# Side-chain replacements in a minibinder against a DUF5329 protein

The binder covers one face of a helix, a neighboring serine-rich loop and a strand arginine on its target, a DUF5329 domain-containing protein from Burkholderiales. This surface mixes positive charges and hydroxyl groups with exposed nonpolar side chains.

Target sequence: MFQRIPIGLVMLAVSMTMTAKAGEAQPVVQAEIASLLSRLETSDCRFNRNGTWHSGMEAKAHLLTKLHYLENRTTLTSTEQFIELAASKSSVSGKPYLVKCGDTSAQPSALWLTTQLQALRAARASSPNTASRPAAPGQP

Starting design, a helical minibinder of 87 residues: SSDAAKNADELEKQLESIDDLEIKIALLFEEFRHLIELLKDPNASEEDKEELKRLIRINIAKIRELAKDQPEMLKHVDEAQDVLNAN

Predicted starting complex, target first:
Amino acid sequence: MFQRIPIGLVMLAVSMTMTAKAGEAQPVVQAEIASLLSRLETSDCRFNRNGTWHSGMEAKAHLLTKLHYLENRTTLTSTEQFIELAASKSSVSGKPYLVKCGDTSAQPSALWLTTQLQALRAARASSPNTASRPAAPGQP
Amino acid sequence: SSDAAKNADELEKQLESIDDLEIKIALLFEEFRHLIELLKDPNASEEDKEELKRLIRINIAKIRELAKDQPEMLKHVDEAQDVLNAN
Repeated sequence: MFQRIPIGLVMLAVSMTMTAKAGEAQPVVQAEIASLLSRLETSDCRFNRNGTWHSGMEAKAHLLTKLHYLENRTTLTSTEQFIELAASKSSVSGKPYLVKCGDTSAQPSALWLTTQLQALRAARASSPNTASRPAAPGQP
Repeated sequence: SSDAAKNADELEKQLESIDDLEIKIALLFEEFRHLIELLKDPNASEEDKEELKRLIRINIAKIRELAKDQPEMLKHVDEAQDVLNAN
């Protein structure tokens, strides 16, 4: 049988095995979000939501529910969009989410996550492994 | 967007799988803020604004029921009602 199934229909077959996941973010954005949530979960930070300090594990769980909420409304086109929409301010109080790591002072969670995103992107670009940096020698 | 009623239905389905009351309320407030932003769009038609106000009233009622035993949360619900009334 000629494959009248385009690559999109092959993705549909894979999507049918995952049938509950309409509107997921693009793969690169998904990978970055997963890396951010892993950094958050394994950190020595505490996360303030509506006046209560939560563990990294609890904060990850909360952000995953917000990711699911957002994916039901739109396809996220950037990791920065996720940070802005999910991790910036309490929907209840309007107060910024805060993070406190080790003995540092509290800072906005959106700023901390953006810094983590920049760091993971920089590490990817400067990795000694060629898989992480395909660019020719001498790139700026 | 024109899909506000569809989004409300999808949120109800998501809430069915969530046990944490605080997280349920937070998602409903997230939807409230989104609907208010749509309502404030000066280009929204009167028909769109009327539908958005209906959805916001339903949303606030859901939050109030979930938060009925939480006075601090009911304060935020009252504030949300005031925002709707101002628009």

All structures and binding changes described here are computed, and none is measured.

At the start, the binder's second helix lies across target residues H62, K66 and Y69 and reaches S91 and V92 in the target loop. Its first helix runs beside target T65 to R73, and its fourth meets target V92. Each round tests one replacement in the incumbent, the best design so far.

## The second helix, between the target's helix and loop

Round 1 tests E30K. Binder E30 rests against target Y69 and S91. One would expect this variant to bind far more weakly than the starting design, which remains the incumbent. The variant cannot be placed reliably on the target, so its contacts are unknown, but repulsion from nearby target K66 is a plausible cause.

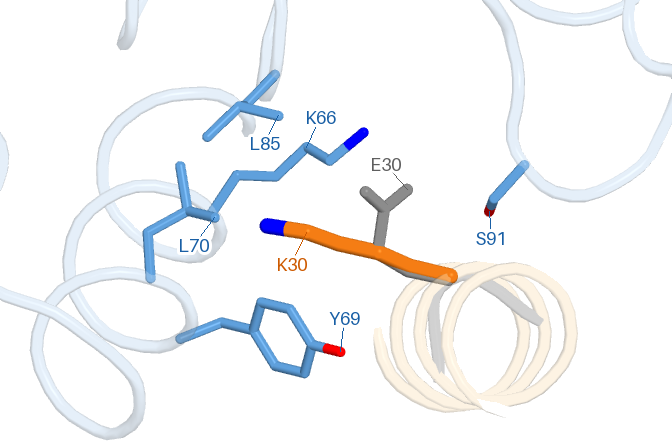
E30K is laid onto the earlier design's pose, with the old side chain gray, the new one orange and target K66, Y69, L70, L85 and S91 blue. Dashes in these pictures mark polar contacts in a single prediction; the text follows the consensus of the predictions, so the two can differ.

Round 2 tests E22D, shortening a binder side chain that forms a salt bridge with target R49. Taken alone, the variant is predicted to bind more tightly, and it becomes the incumbent. D22 holds no lasting contact with the target, while binder L27 gains contact with target T65. The helix may settle slightly differently, though the contacts do not clearly explain the gain.

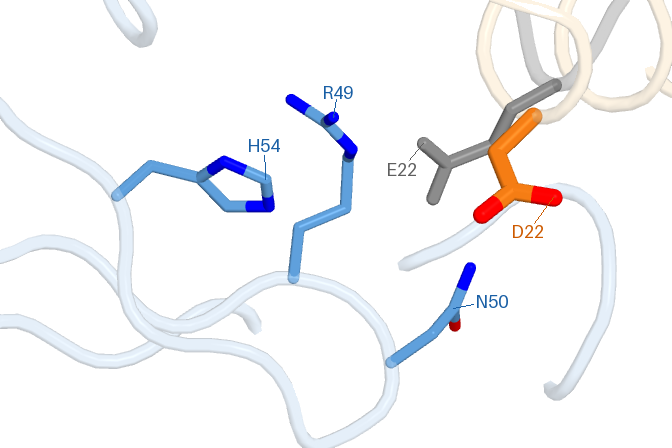
E22D is shown with target R49, N50 and H54.

Round 3 alters the binder by A26E, where alanine offers only a hydrogen bond from its backbone to target S91. The predicted grip tightens greatly, and E26 is carried forward. The glutamate lies against target R49, S90 and V92 and hydrogen-bonds to target N50, S90, S91 and Y97. Its carboxylate probably satisfies a cluster of hydrogen-bond donors that a methyl group can neither reach nor pair with.

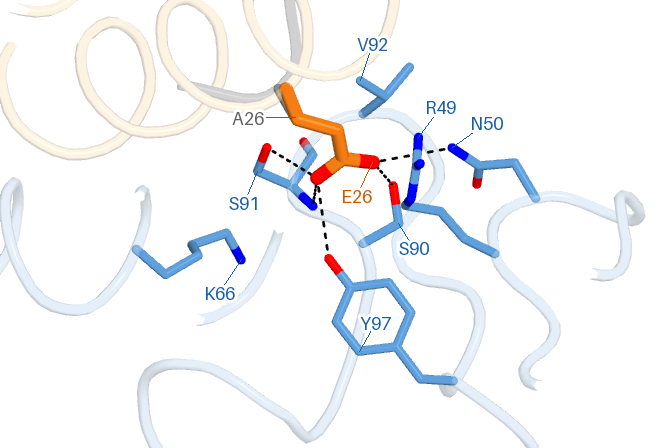
A26E is shown with target R49, N50, K66, S90, S91, V92 and Y97.

Round 4 tests E30M. In the incumbent, binder E30 forms a salt bridge with target K66, touches target Y69 and S91, and bonds to S91 through its own backbone. Predicted affinity rises, and the variant becomes the incumbent. M30 nestles among target K66, Y69 and L70, whose hydrocarbon surfaces likely suit a flexible nonpolar chain better than a charge. Binder E26 also rearranges, gaining contact with target K66 and S91 while losing its contact with R49 and its hydrogen bonds to N50 and S90.

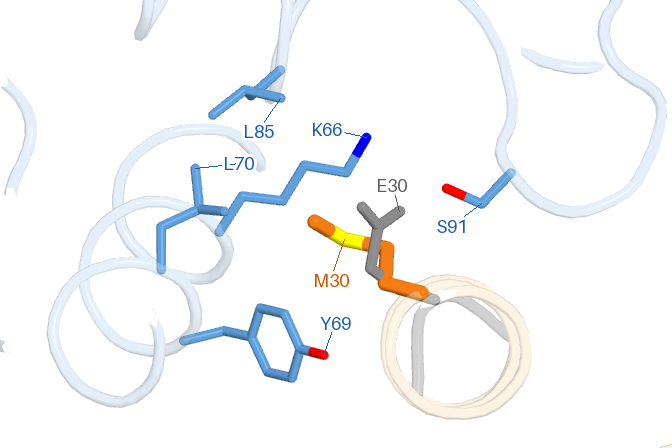
E30M is shown with target K66, Y69, L70, L85 and S91.

Round 5 tests L27F at a binder leucine seated against target T65, K66 and Y69. The replacement seems strongly unfavorable to modelled binding, and leucine stays. F27 still meets target T65 and Y69 but loses K66. A broad, rigid ring probably fits this spot poorly, even though it is nonpolar.

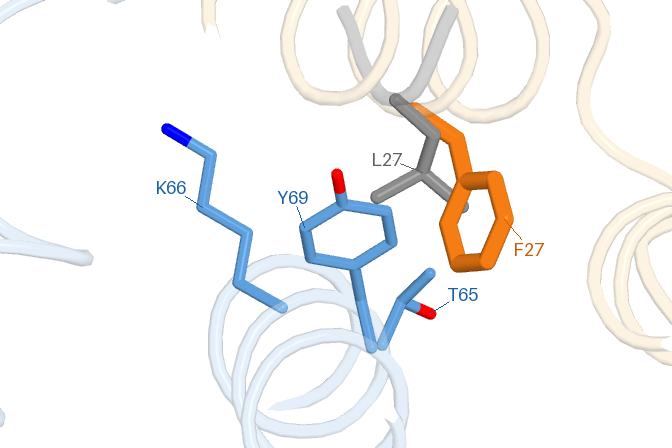
L27F is shown with target T65, K66 and Y69.

## The flanking helices and the binder loop

Round 6 tests Q14K. Binder Q14 hydrogen-bonds to the backbone of target T65 and leans on target H68. Variant and incumbent are predicted to bind about equally, so Q14 stays. K14 makes no persistent contact, which suggests that the glutamine's interactions add little.

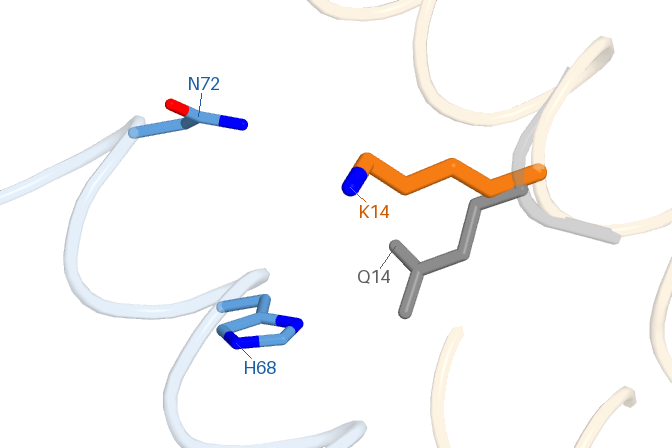
Q14K is shown with target H68 and N72, with the old binder laid onto the new pose.

Round 7 tests N7G. Binder N7 touches target R73 and bonds to it through the binder backbone. One would expect about equally tight binding, and the incumbent stands. G7 keeps the hydrogen bond, which needs no side chain and may be the useful part of this contact.

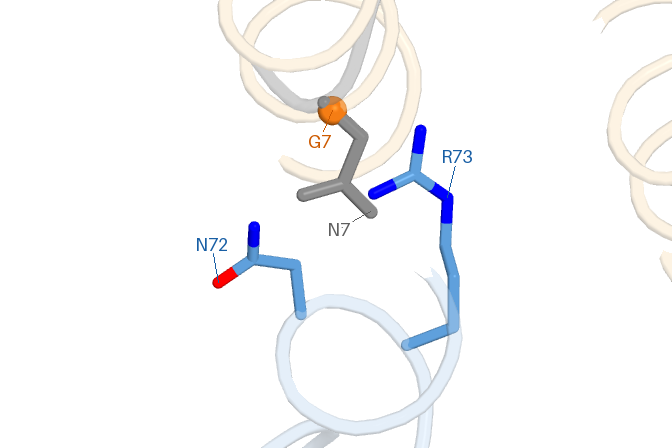
N7G is shown with target N72 and R73.

Round 8 tests D20E in a binder loop, where aspartate forms a salt bridge with target R49. By prediction, the variant may well bind as tightly as the incumbent, which is retained. E20 preserves the bridge, and binder D22 also pairs with R49. Such ion pairs may gain little over interactions with water.

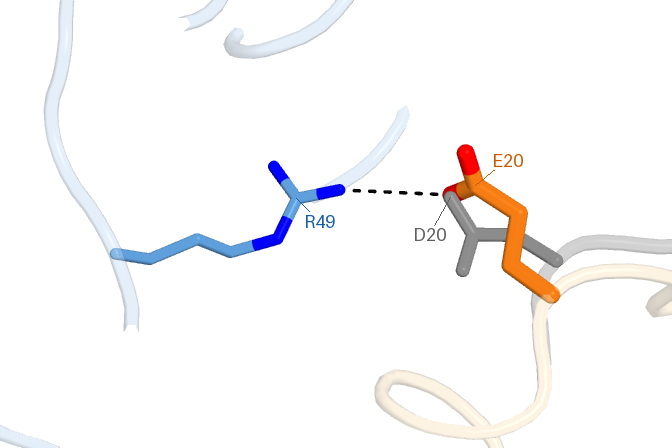
D20E is shown with target R49.

Round 9 alters the binder's fourth helix by H76N, where histidine touches target V92 and S93. The modelled grip stays much as it was, and H76 remains. The smaller asparagine meets only V92, so the S93 contact appears dispensable.

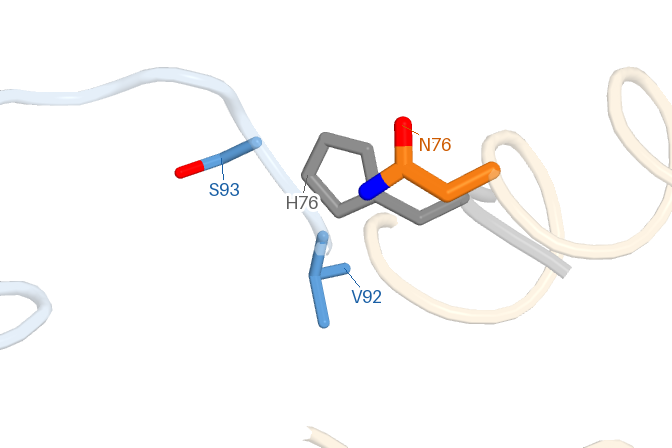
H76N is shown with target V92 and S93.

Round 10 tests E10S at a binder glutamate that just grazes target N72. Predicted affinity stays about level, and the incumbent is unchanged. S10 hydrogen-bonds to N72, perhaps merely replacing a bond to water.

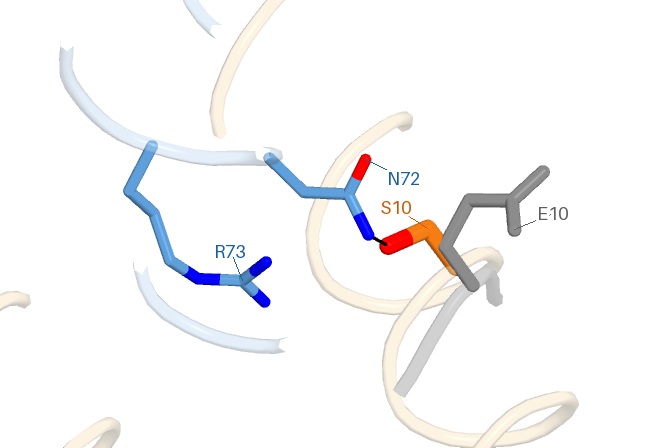
E10S is shown with target N72 and R73.

Round 11 tests E10Q, removing the charge from the same glancing contact with target N72. The replacement seems inconsequential for computed binding and is not kept. Q10 lies more fully against N72, but the similar results for glutamate, serine and glutamine suggest that little depends on this position.

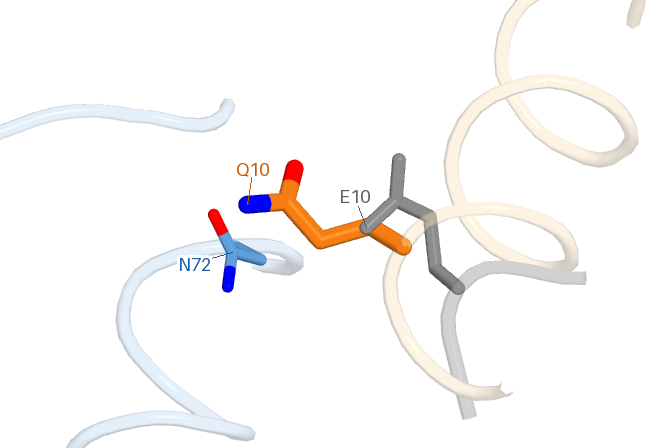
E10Q is shown with target N72.

## Along the target helix

Round 12 tests L27D, returning to the binder leucine that sits against target T65, K66 and Y69. Set against the incumbent, the variant is predicted to bind far more weakly and is dropped. D27 only brushes those residues. Binder Q14 loses its bond to target T65, and binder E26 trades close contact with target K66 and S91 for bonds to N50 and S90. Together with L27F, this suggests that the site needs both the shape and the nonpolar character of leucine.

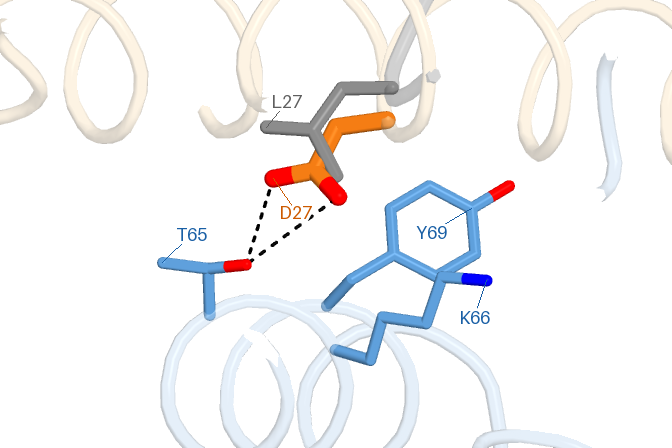
L27D is shown with target T65, K66 and Y69.

Round 13 tests Q14V, replacing the binder glutamine that reaches target H68 and the T65 backbone. One would expect binding about as tight as the incumbent's, and Q14 stays. V14 scarcely reaches H68, while binder D22 gains a salt bridge with target R49 and a hydrogen bond to N50. These may compensate, or position 14 may simply contribute little.

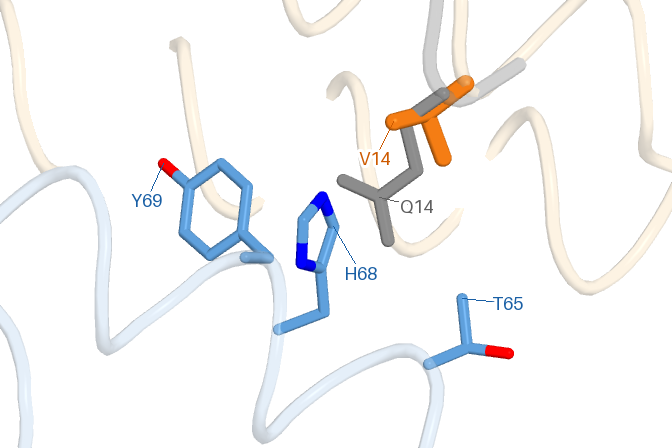
Q14V is shown with target T65, H68 and Y69.

Round 14 tests Q14M, again where glutamine meets target T65 and H68. Taken alone, the variant is expected to match the incumbent and is not adopted. M14 lies along target H68 and Y69 without the hydrogen bond. Charged, branched and long nonpolar side chains thus all appear tolerated here.

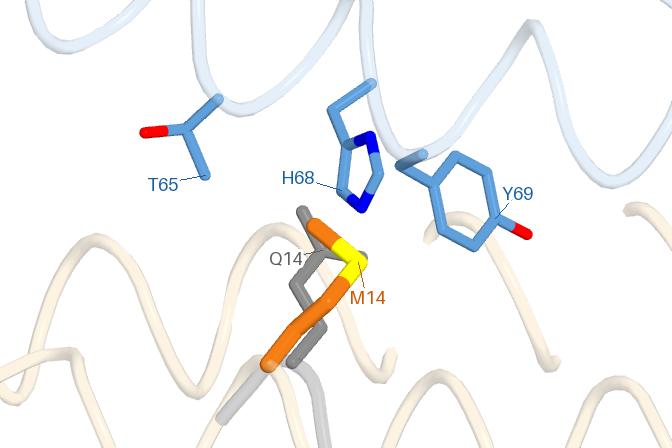
Q14M is shown with target T65, H68 and Y69.

Round 15 alters the binder by I23F, where isoleucine contacts target H62 and T65. The predicted grip is essentially unchanged, and I23 stays. The ring also reaches target R49 and K66, but binder L27 loses contact with target K66 and Y69. The gain at one position may cancel the loss at its neighbor.

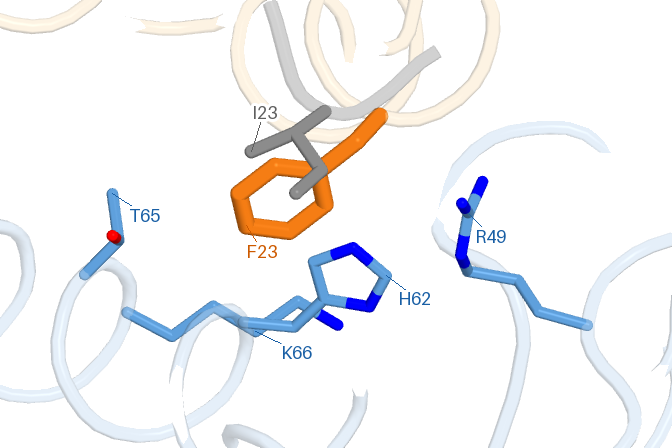
I23F is shown with target R49, H62, T65 and K66.

## Beside the target's serine-rich loop

Round 16 tests R33K. Binder R33 rests on target S91 and hydrogen-bonds to the backbone of S91 and V92. Variant and incumbent are computed to bind about the same, so arginine remains. K33 keeps the bond to S91, and binder D22 engages target R49 and N50. Lysine appears to be an adequate substitute at this loop.

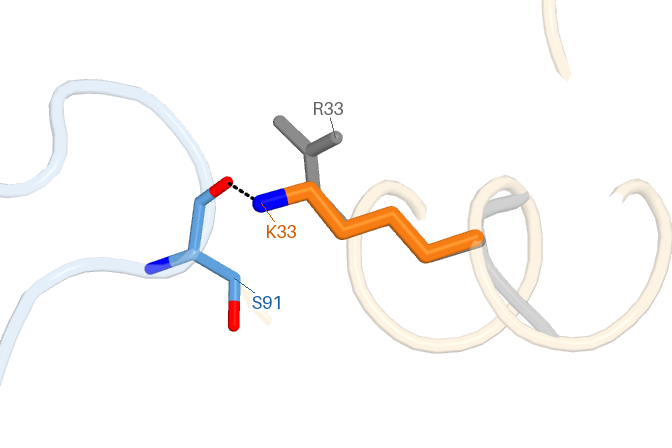
R33K is shown with target S91, with the old binder laid onto the new pose.

Round 17 tests R33M, removing the charged group that bonds to the backbone of target S91 and V92. The replacement seems to matter little to predicted binding, and the incumbent holds. M33 simply rests against S91, which suggests that those hydrogen bonds bring little net benefit.

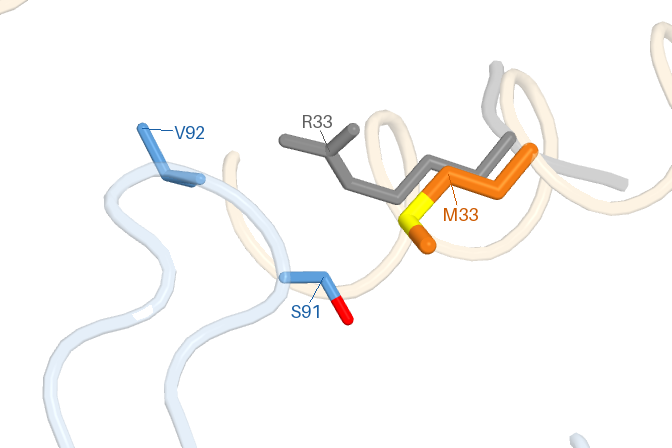
R33M is shown with target S91 and V92.

Round 18 tests M30K at the binder methionine lodged among target K66, Y69 and L70. Compared with the incumbent, the variant is predicted to bind far more weakly, and M30 is retained. K30 touches target Y69 and L70 and bonds to the backbone of target L85, but loses K66. Binder E26 also loses close contact with target K66 and S91 and a hydrogen bond to S91, shifting toward N50, S90 and V92. As in round 1, a positive charge near target K66 is the likely problem.

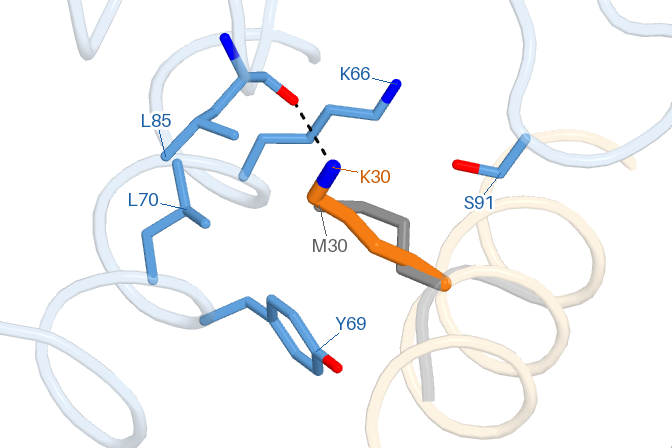
M30K is shown with target K66, Y69, L70, L85 and S91.

## The interface as a whole

The best design carries E22D, A26E and E30M and is predicted to bind far more tightly than the start, with a confidently modelled interface.

Final sequence: SSDAAKNADELEKQLESIDDLDIKIELLFMEFRHLIELLKDPNASEEDKEELKRLIRINIAKIRELAKDQPEMLKHVDEAQDVLNAN

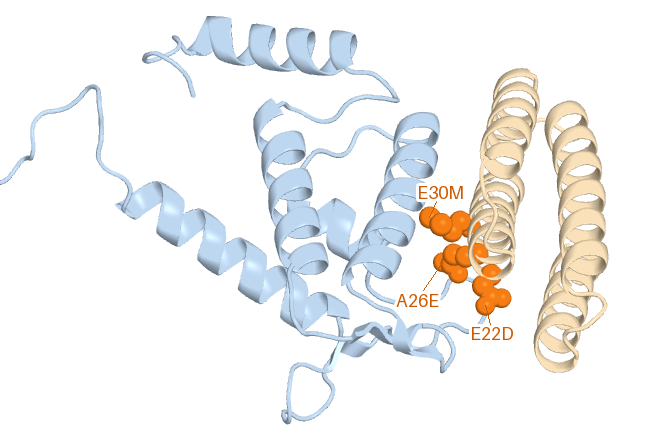
The whole final complex is shown with the target pale blue, the binder pale orange and the side chains changed by E22D, A26E and E30M as orange spheres.

The predictions favor an interface carried by binder positions 26, 27 and 30 on the second helix. Position 26 does best with glutamate, which pairs with target K66 and accepts hydrogen bonds from target S91 and Y97. Position 27 favors leucine against target T65, K66 and Y69, and position 30 favors a flexible nonpolar methionine beside target Y69 and L70. Aspartate is preferred to glutamate at position 22, for reasons that remain unclear.

Binder positions 7, 10, 14, 20, 23, 33 and 76 tolerate the replacements tried, and added contacts there bring no clear predicted gain. The predictions argue against lysine at position 30, and against either a bulky ring or a short acid at position 27.